Student: The target is ADP-ribose pyrophosphatase from Spongiibacter: MKKREQHRVAVIIKHHNDYLVCQLPGKTSSSKWEFPGDHIRDGEALSDAARRIAEKKLGMSVSKVGDVVFAADEAFVPLKESFFEVDATGPVNAPAYTDSAWCSLDDLLKLDMWLLDKTVVDILRNGSH

The starting minibinder is: MDDVEFLNKIAEEILKANGKEPTKDDEEFQKKSKKNAELALKYLNKDGKKAFKELKEKYEKKKITIEEARKFLKENMPELFEAVERYIR

Co-folded model of the target and the binder:
Amino acid sequence: MKKREQHRVAVIIKHHNDYLVCQLPGKTSSSKWEFPGDHIRDGEALSDAARRIAEKKLGMSVSKVGDVVFAADEAFVPLKESFFEVDATGPVNAPAYTDSAWCSLDDLLKLDMWLLDKTVVDILRNGSH
Amino acid sequence: MDDVEFLNKIAEEILKANGKEPTKDDEEFQKKSKKNAELALKYLNKDGKKAFKELKEKYEKKKITIEEARKFLKENMPELFEAVERYIR
Repeated sequence: MKKREQHRVAVIIKHHNDYLVCQLPGKTSSSKWEFPGDHIRDGEALSDAARRIAEKKLGMSVSKVGDVVFAADEAFVPLKESFFEVDATGPVNAPAYTDSAWCSLDDLLKLDMWLLDKTVVDILRNGSH
Repeated sequence: MDDVEFLNKIAEEILKANGKEPTKDDEEFQKKSKKNAELALKYLNKDGKKAFKELKEKYEKKKITIEEARKFLKENMPELFEAVERYIR
């Protein structure tokens, strides 16, 4: 029997020292800020999902899909999450989100983000030593 | 009902209330979920342990509401709470 497991990919896009984050609509969640992402499609490779998300959900131009920065198997729910570095340029057009912002790692600590995404911020901070 | 079974049950009820089916026949997921539940319970502070026992007693003797279960998770197990919220997002 095939497992009914969801896999979500988030993209980490950096311009200079700032990272792209997006705010969820208040009606669907607690209005959290997150590294933007989406579920993979059936049969889609994770890196292909990362490219698609940056191109289709964020409206950006992708030059490179990089490495997974962090991956998690969620507790209590059948959900896997993978955070990919993506090199992308152009203006952000993300109609699925209420807002978007370019934030330094220090600014991200002040935002209301998921605890999972704050773990990714910590990893990015430690990796920049 | 033991504490781990109860914790998994209230998470399952929240998921059902949001149209998600539980993944009961995935043995590897069940092992991971059990281990994470044990850790979450172990690290409850004194007030959290009291709240958990009161919630469990209420569940066993009469029905609790989904909102009571969500409130307990949000206040006492925020990582678990957010995992559920991200899954139903």

Tutor: All structures and binding effects here are computed, and none has been checked by experiment.

Student: The first trial pairs L15E with Y87T. Binder Leu15 touches target Val77, while Tyr87 lies against target Gln6, Val77, Pro78 and Leu79. Could these mutations weaken the interaction?

Tutor: Yes, they likely weaken it greatly, and no reliable bound arrangement emerges. Adding a charge and removing a ring probably both suit this greasy patch poorly. The starting design remains the reference.

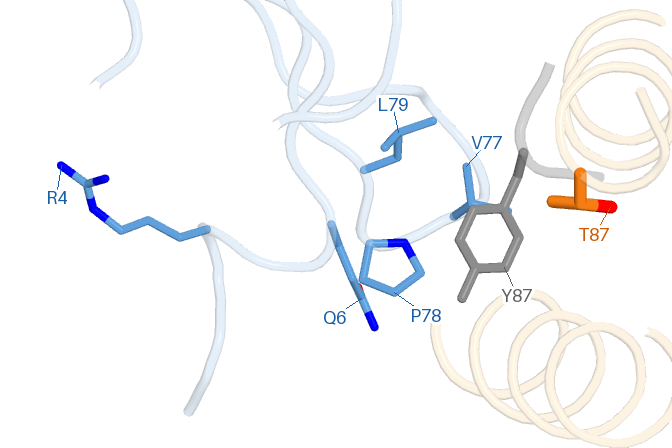
Y87T near target Val77, Pro78 and Leu79, with the old side chain gray, the new one orange and target residues blue. In every panel, a dashed line is a polar contact in that particular model; the discussion ignores those that don't recur across predictions.

Student: Next come K24Y and K32R. Binder Lys24 has no lasting contact, and binder Lys32 forms a salt bridge with target Asp73. Does this variant lose affinity?

Tutor: No, it gains predicted affinity and becomes the reference. Tyr24 rests on target Arg4, Glu5 and Pro78 and hydrogen-bonds to Glu5's backbone. Arg32 pairs with target Glu5 and bonds to the Glu74 and Val77 backbones. Either could explain the gain.

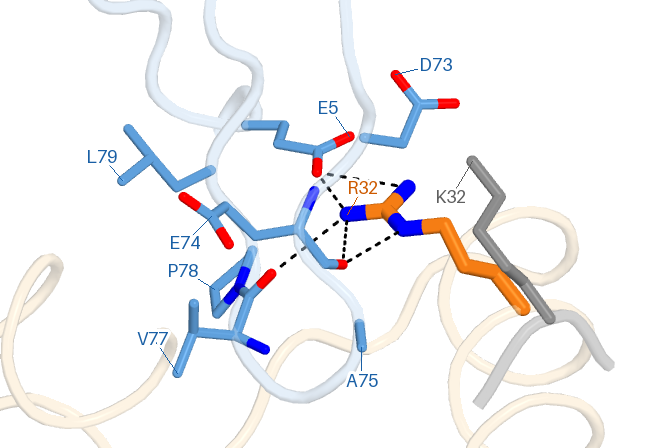
K32R among target Glu5, Asp73, Glu74 and Val77.

Student: Binder Leu7 touches target Phe76. Binder Arg89 meets target Arg8 and Leu24 and forms salt bridges with Glu34 and Glu81. What's the likely effect of L7T with R89K?

Tutor: Likely a large loss in binding. Thr7 leaves Phe76, and Lys89 keeps only the Glu34 bridge while remaining near positive Arg8. Arginine's broad tip may span two acids better.

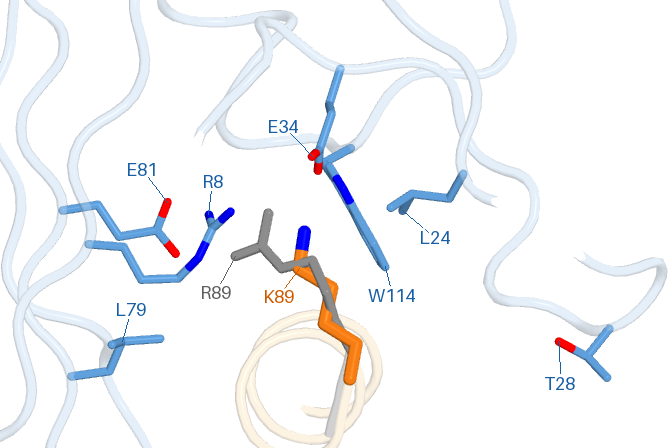
R89K near target Arg8, Glu34 and Glu81.

Student: Binder Glu21 has no consistent partner, while Arg32 holds target Glu5 and nearby backbone. Is E21W with R32Q a gain-of-affinity pair?

Tutor: No, predicted affinity falls sharply. Trp21 only grazes target Arg4, and Gln32 only grazes Ala75. Losing the positive charge beside target acids is a plausible cause.

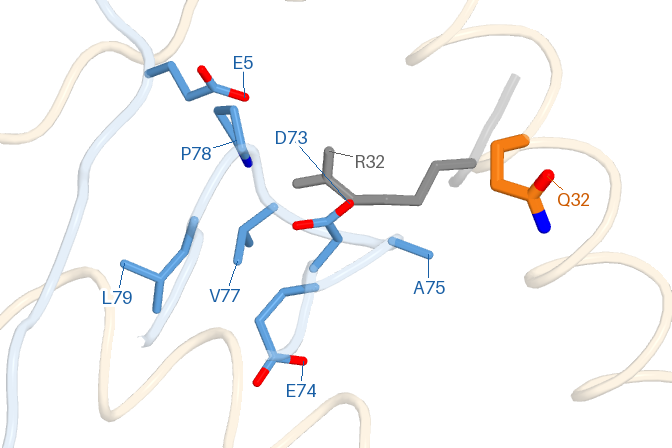
R32Q near target Glu5, Asp73 and Ala75.

Student: Binder Ile88 brushes target Thr28, and Arg89 has its two salt bridges. Is I88S with R89K predicted to strengthen or weaken binding?

Tutor: Predicted to weaken it. Ser88 makes no lasting contact, and Lys89 again misses target Glu81. That recurrence points toward position 89 without isolating it.

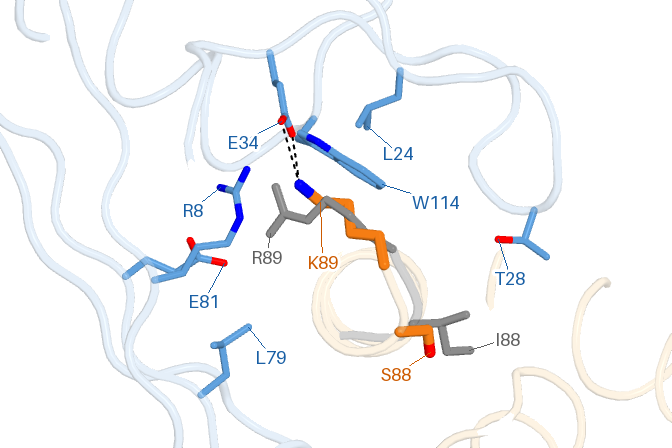
I88S and R89K near target Thr28, Glu34 and Glu81.

Student: Binder Asn36 touches target Ala75. Binder Glu82 pairs with target Lys32, lies against Trp114 and Leu115, and bonds to Leu115's backbone. Would you expect N36L with E82Q to help engagement?

Tutor: No, it should hinder engagement badly, leaving no dependable model of the complex. Glutamine keeps glutamate's shape but cannot form the salt bridge, which may matter, though Leu36 could also contribute.

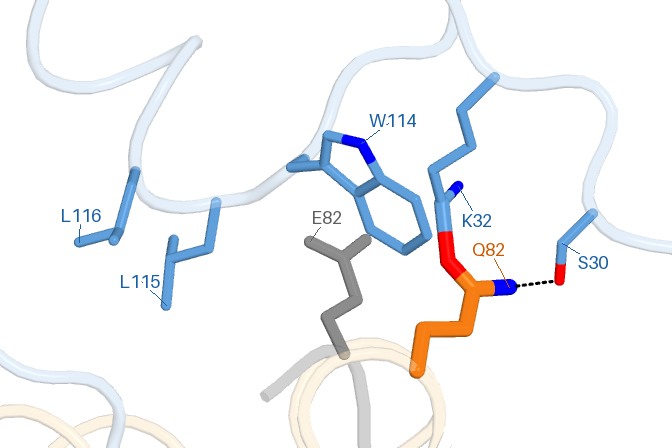
E82Q near target Lys32, Trp114 and Leu115.

Student: Binder Phe29 covers target Phe76, Val77 and Pro78, and Glu85 touches target Trp114. Could F29Y with E85K weaken the interaction?

Tutor: Yes, likely by a lot, with the binder's placement left uncertain. The added hydroxyl may fit poorly in a nonpolar spot, or the reversed charge may repel neighboring positive groups.

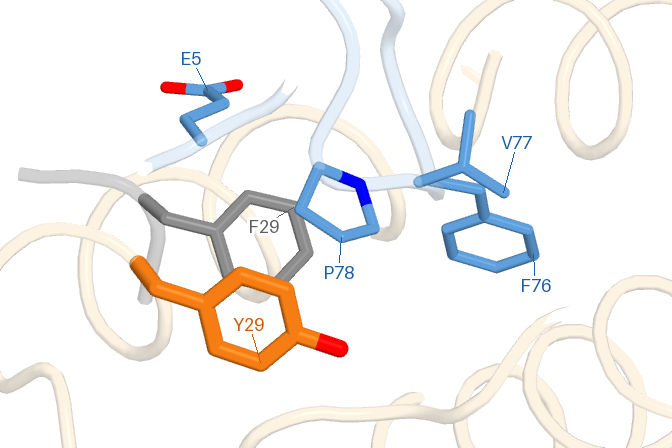
F29Y overlaid on the reference pose, near target Phe76, Val77 and Pro78.

Student: Binder Leu7 and Ala37 both touch target Phe76. Does the L7P, A37G variant lose affinity?

Tutor: Yes, predicted affinity is lost. Pro7 loses the ring and Gly37 scarcely reaches it. Both also tend to destabilize helices, which may loosen the pocket.

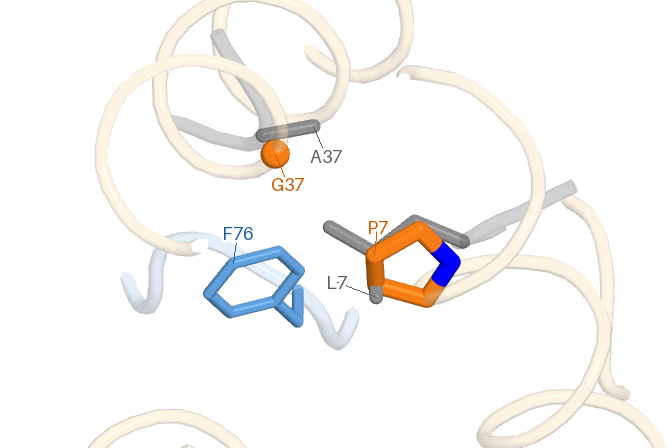
L7P and A37G around target Phe76.

Student: Binder Asn36 sits on target Ala75, and Ala37 on Phe76. What's the likely effect of N36R with A37L?

Tutor: Likely a gain in binding, so this becomes the reference. Arg36 keeps Ala75 and adds a hydrogen bond to target Asp73's backbone, while Leu37 meets Phe76. Binder Ser33 now bonds to Ala75's backbone. Some contacts disappear, but the longer side chains may grip this loop better overall.

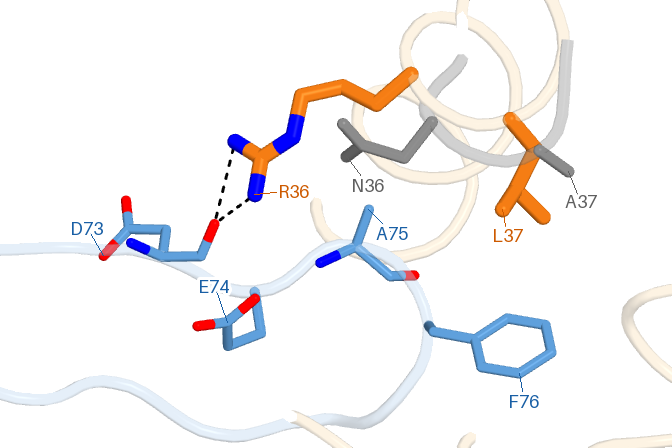
N36R and A37L beside target Asp73, Ala75 and Phe76.

Student: Binder Leu7 now only skims target Phe76, and Glu21 rests on target Arg4. Is L7I with E21K a gain-of-affinity pair?

Tutor: No, it greatly reduces predicted affinity. Ile7 does reach Phe76, but Lys21 loses Arg4. The target's positively charged N-terminus may repel lysine.

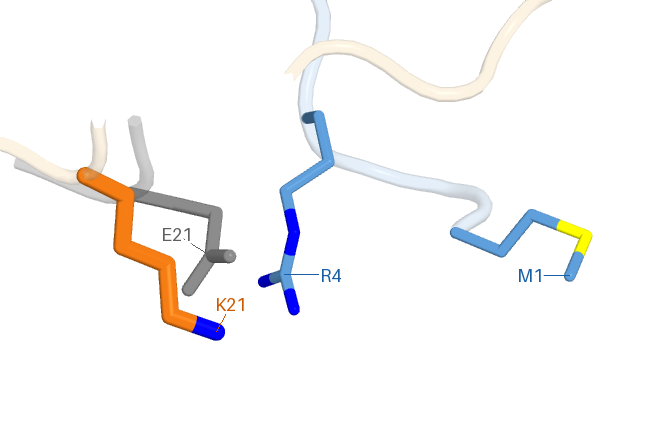
E21K near target Met1 and Arg4.

Student: Binder Glu82 still holds target Lys32, Trp114 and Leu115, and Arg89 pairs with Glu34 near Arg8. Is E82Y with R89D predicted to strengthen or weaken binding?

Tutor: Predicted to weaken it severely, with no convincing bound structure. Both salt bridges become impossible, and aspartate would probably face the target's acids.

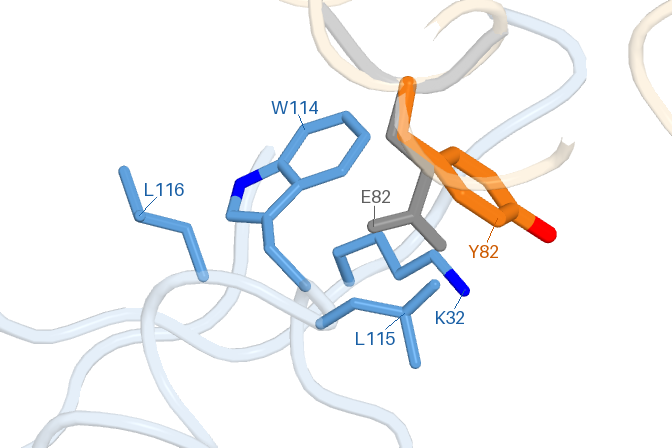
E82Y overlaid on the reference pose, near target Lys32, Trp114 and Leu115.

Student: Binder Tyr24 touches target Arg4, Glu5 and Pro78. Arg32 engages Glu5, Asp73 and Glu74, close to positive target Lys80. Would you expect Y24S with R32K to help?

Tutor: No, predicted engagement seems unaffected, and the reference stays. Ser24 keeps only Pro78, while binder Lys32 pairs with Asp73, bonds to Glu74's backbone and touches Ala75. Either neither mutation matters much, or their effects cancel.

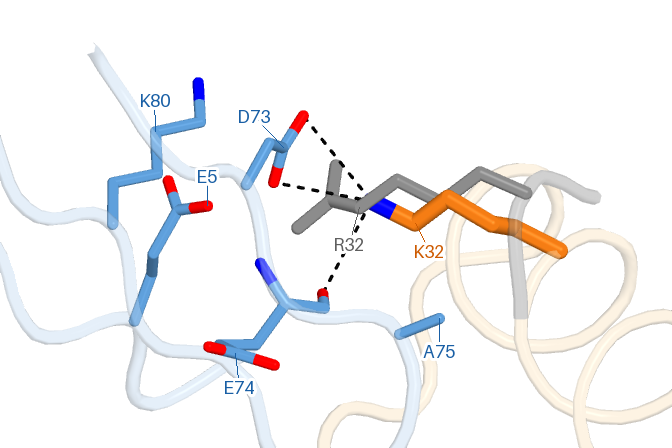
R32K near target Glu5, Asp73, Glu74 and Lys80.

Student: Binder Glu79 hardly reaches target Leu115, and Arg89 pairs with target Glu34. Could E79R with R89K weaken the interaction?

Tutor: Yes, likely a great deal, and the modelled docking becomes unreliable. Lys89 again accompanies a loss, but the charge reversal at 79 could contribute despite that position's faint contact.

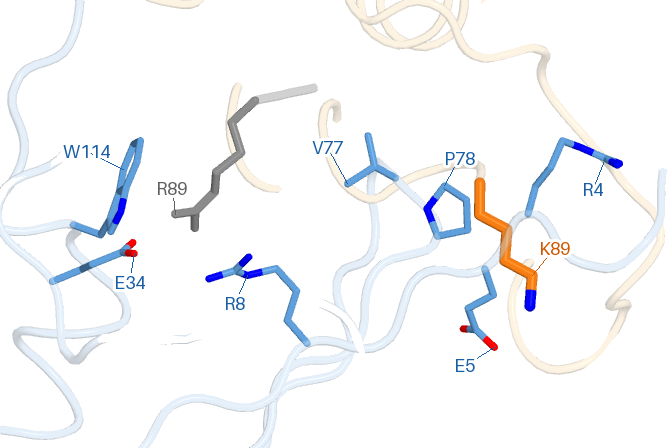
R89K overlaid on the reference pose, near target Arg8 and Glu34.

Student: Binder Glu21 lies against target Arg4, and Glu85 against Trp114. Does the E21L, E85R variant lose affinity?

Tutor: Yes, predicted affinity drops steeply, with no trustworthy placement. As with earlier mutations at both positions, negative charge disappears, perhaps spoiling the match with the target's basic residues.

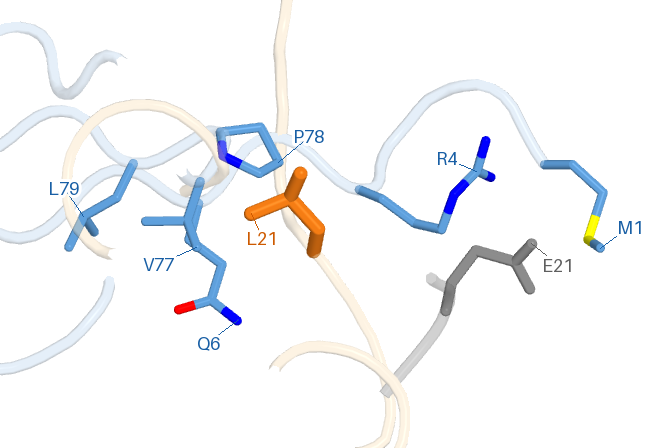
E21L overlaid on the reference pose, near target Met1 and Arg4.

Student: Binder Leu15 touches target Val77, and Ala83 touches Glu74. What's the likely effect of L15I with A83V?

Tutor: Likely a large loss in binding. Ile15 nearly loses Val77, while Val83 gains it and keeps Glu74. The contacts don't explain so large a drop, though both new residues branch near the backbone, which can strain helices.

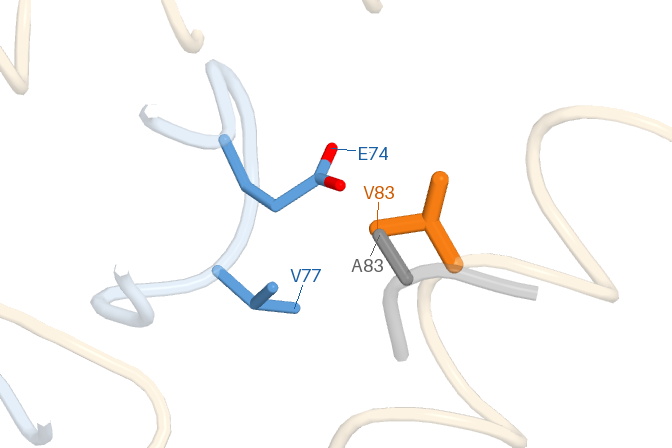
A83V beside target Glu74 and Val77.

Student: Binder Ala11 touches target Phe76. Tyr87 covers target Gln6, Val77, Pro78 and Leu79, and hydrogen-bonds with Arg4 and Gln6. Is A11P with Y87W a gain-of-affinity pair?

Tutor: No, it reduces predicted affinity. Trp87 keeps the packing but loses both hydrogen bonds. Pro11 leaves Phe76 and may kink the first helix.

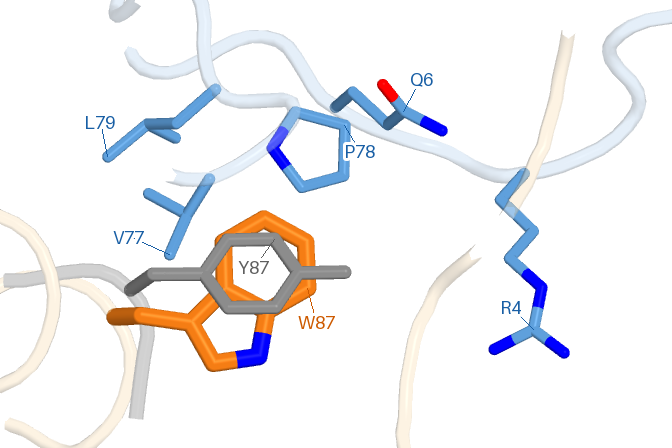
Y87W near target Arg4, Gln6, Val77 and Pro78.

Student: Binder Ala11 sits against target Phe76, and Arg32 engages Glu5, Asp73 and Glu74 near Lys80. Is A11M with R32K predicted to strengthen or weaken binding?

Tutor: Predicted to strengthen it, making this the reference. Met11 lies on Phe76, which binder Arg36 and Ala83 now also touch. Binder Lys32 pairs with Asp73 and meets Ala75. Methionine may enclose the ring more fully, though its contribution isn't isolated.

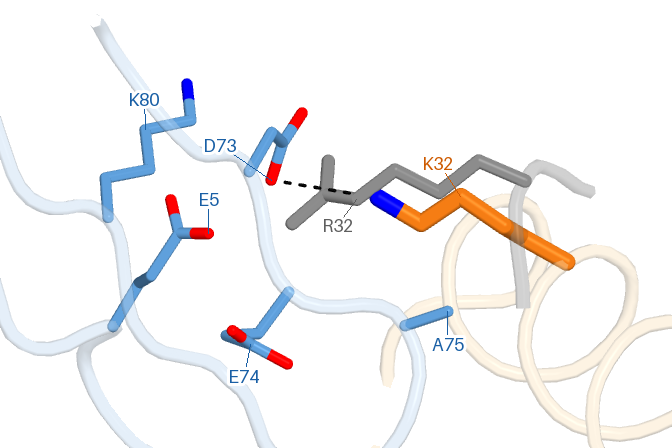
R32K beside target Glu5, Asp73, Ala75 and Lys80.

Student: Which design is best overall?

Tutor: That last one, predicted to bind far better than the start, with a confidently modelled interface. It carries A11M, K24Y, N36R and A37L, with position 32 back to lysine: MDDVEFLNKIMEEILKANGKEPTYDDEEFQKKSKKRLELALKYLNKDGKKAFKELKEKYEKKKITIEEARKFLKENMPELFEAVERYIR

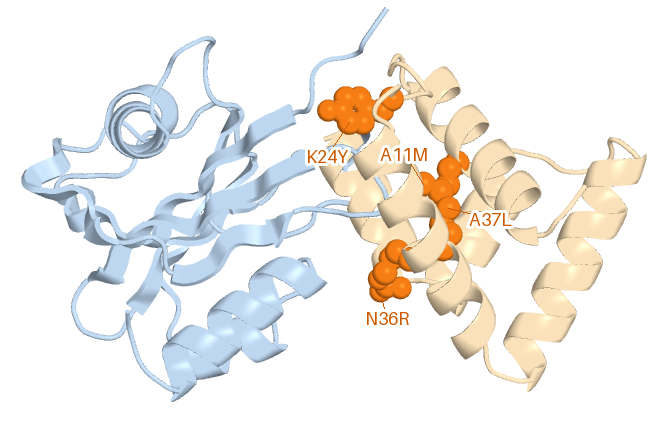
The final complex, with the target pale blue, the binder pale orange and side chains that differ from the start as orange spheres.

Student: What does this target want from a binder?

Tutor: The predictions favor a nonpolar pocket around target Phe76, lined by binder Met11, Phe29, Leu37, Leu80 and Ala83, with Phe29 and Tyr87 covering Val77 and Pro78. Along that loop, they favor lysine or arginine at binder position 32 near target Asp73, and Arg36 against Ala75. Tyr24 adds contacts but may be replaceable.

On the binder's last helix and tail, they favor Glu82 for target Lys32, Glu85 against Trp114, Arg86 for Glu74 and Glu81, and Arg89 for Glu34 and Glu81. Binder Glu21 seems to suit the target's basic N-terminus.

They disfavor removing those charges, even swapping Arg89 for lysine, as well as putting proline or glycine in the pocket's helices or adding polar groups to the nonpolar patch. Since every trial pairs two mutations, each single-position preference remains an inference.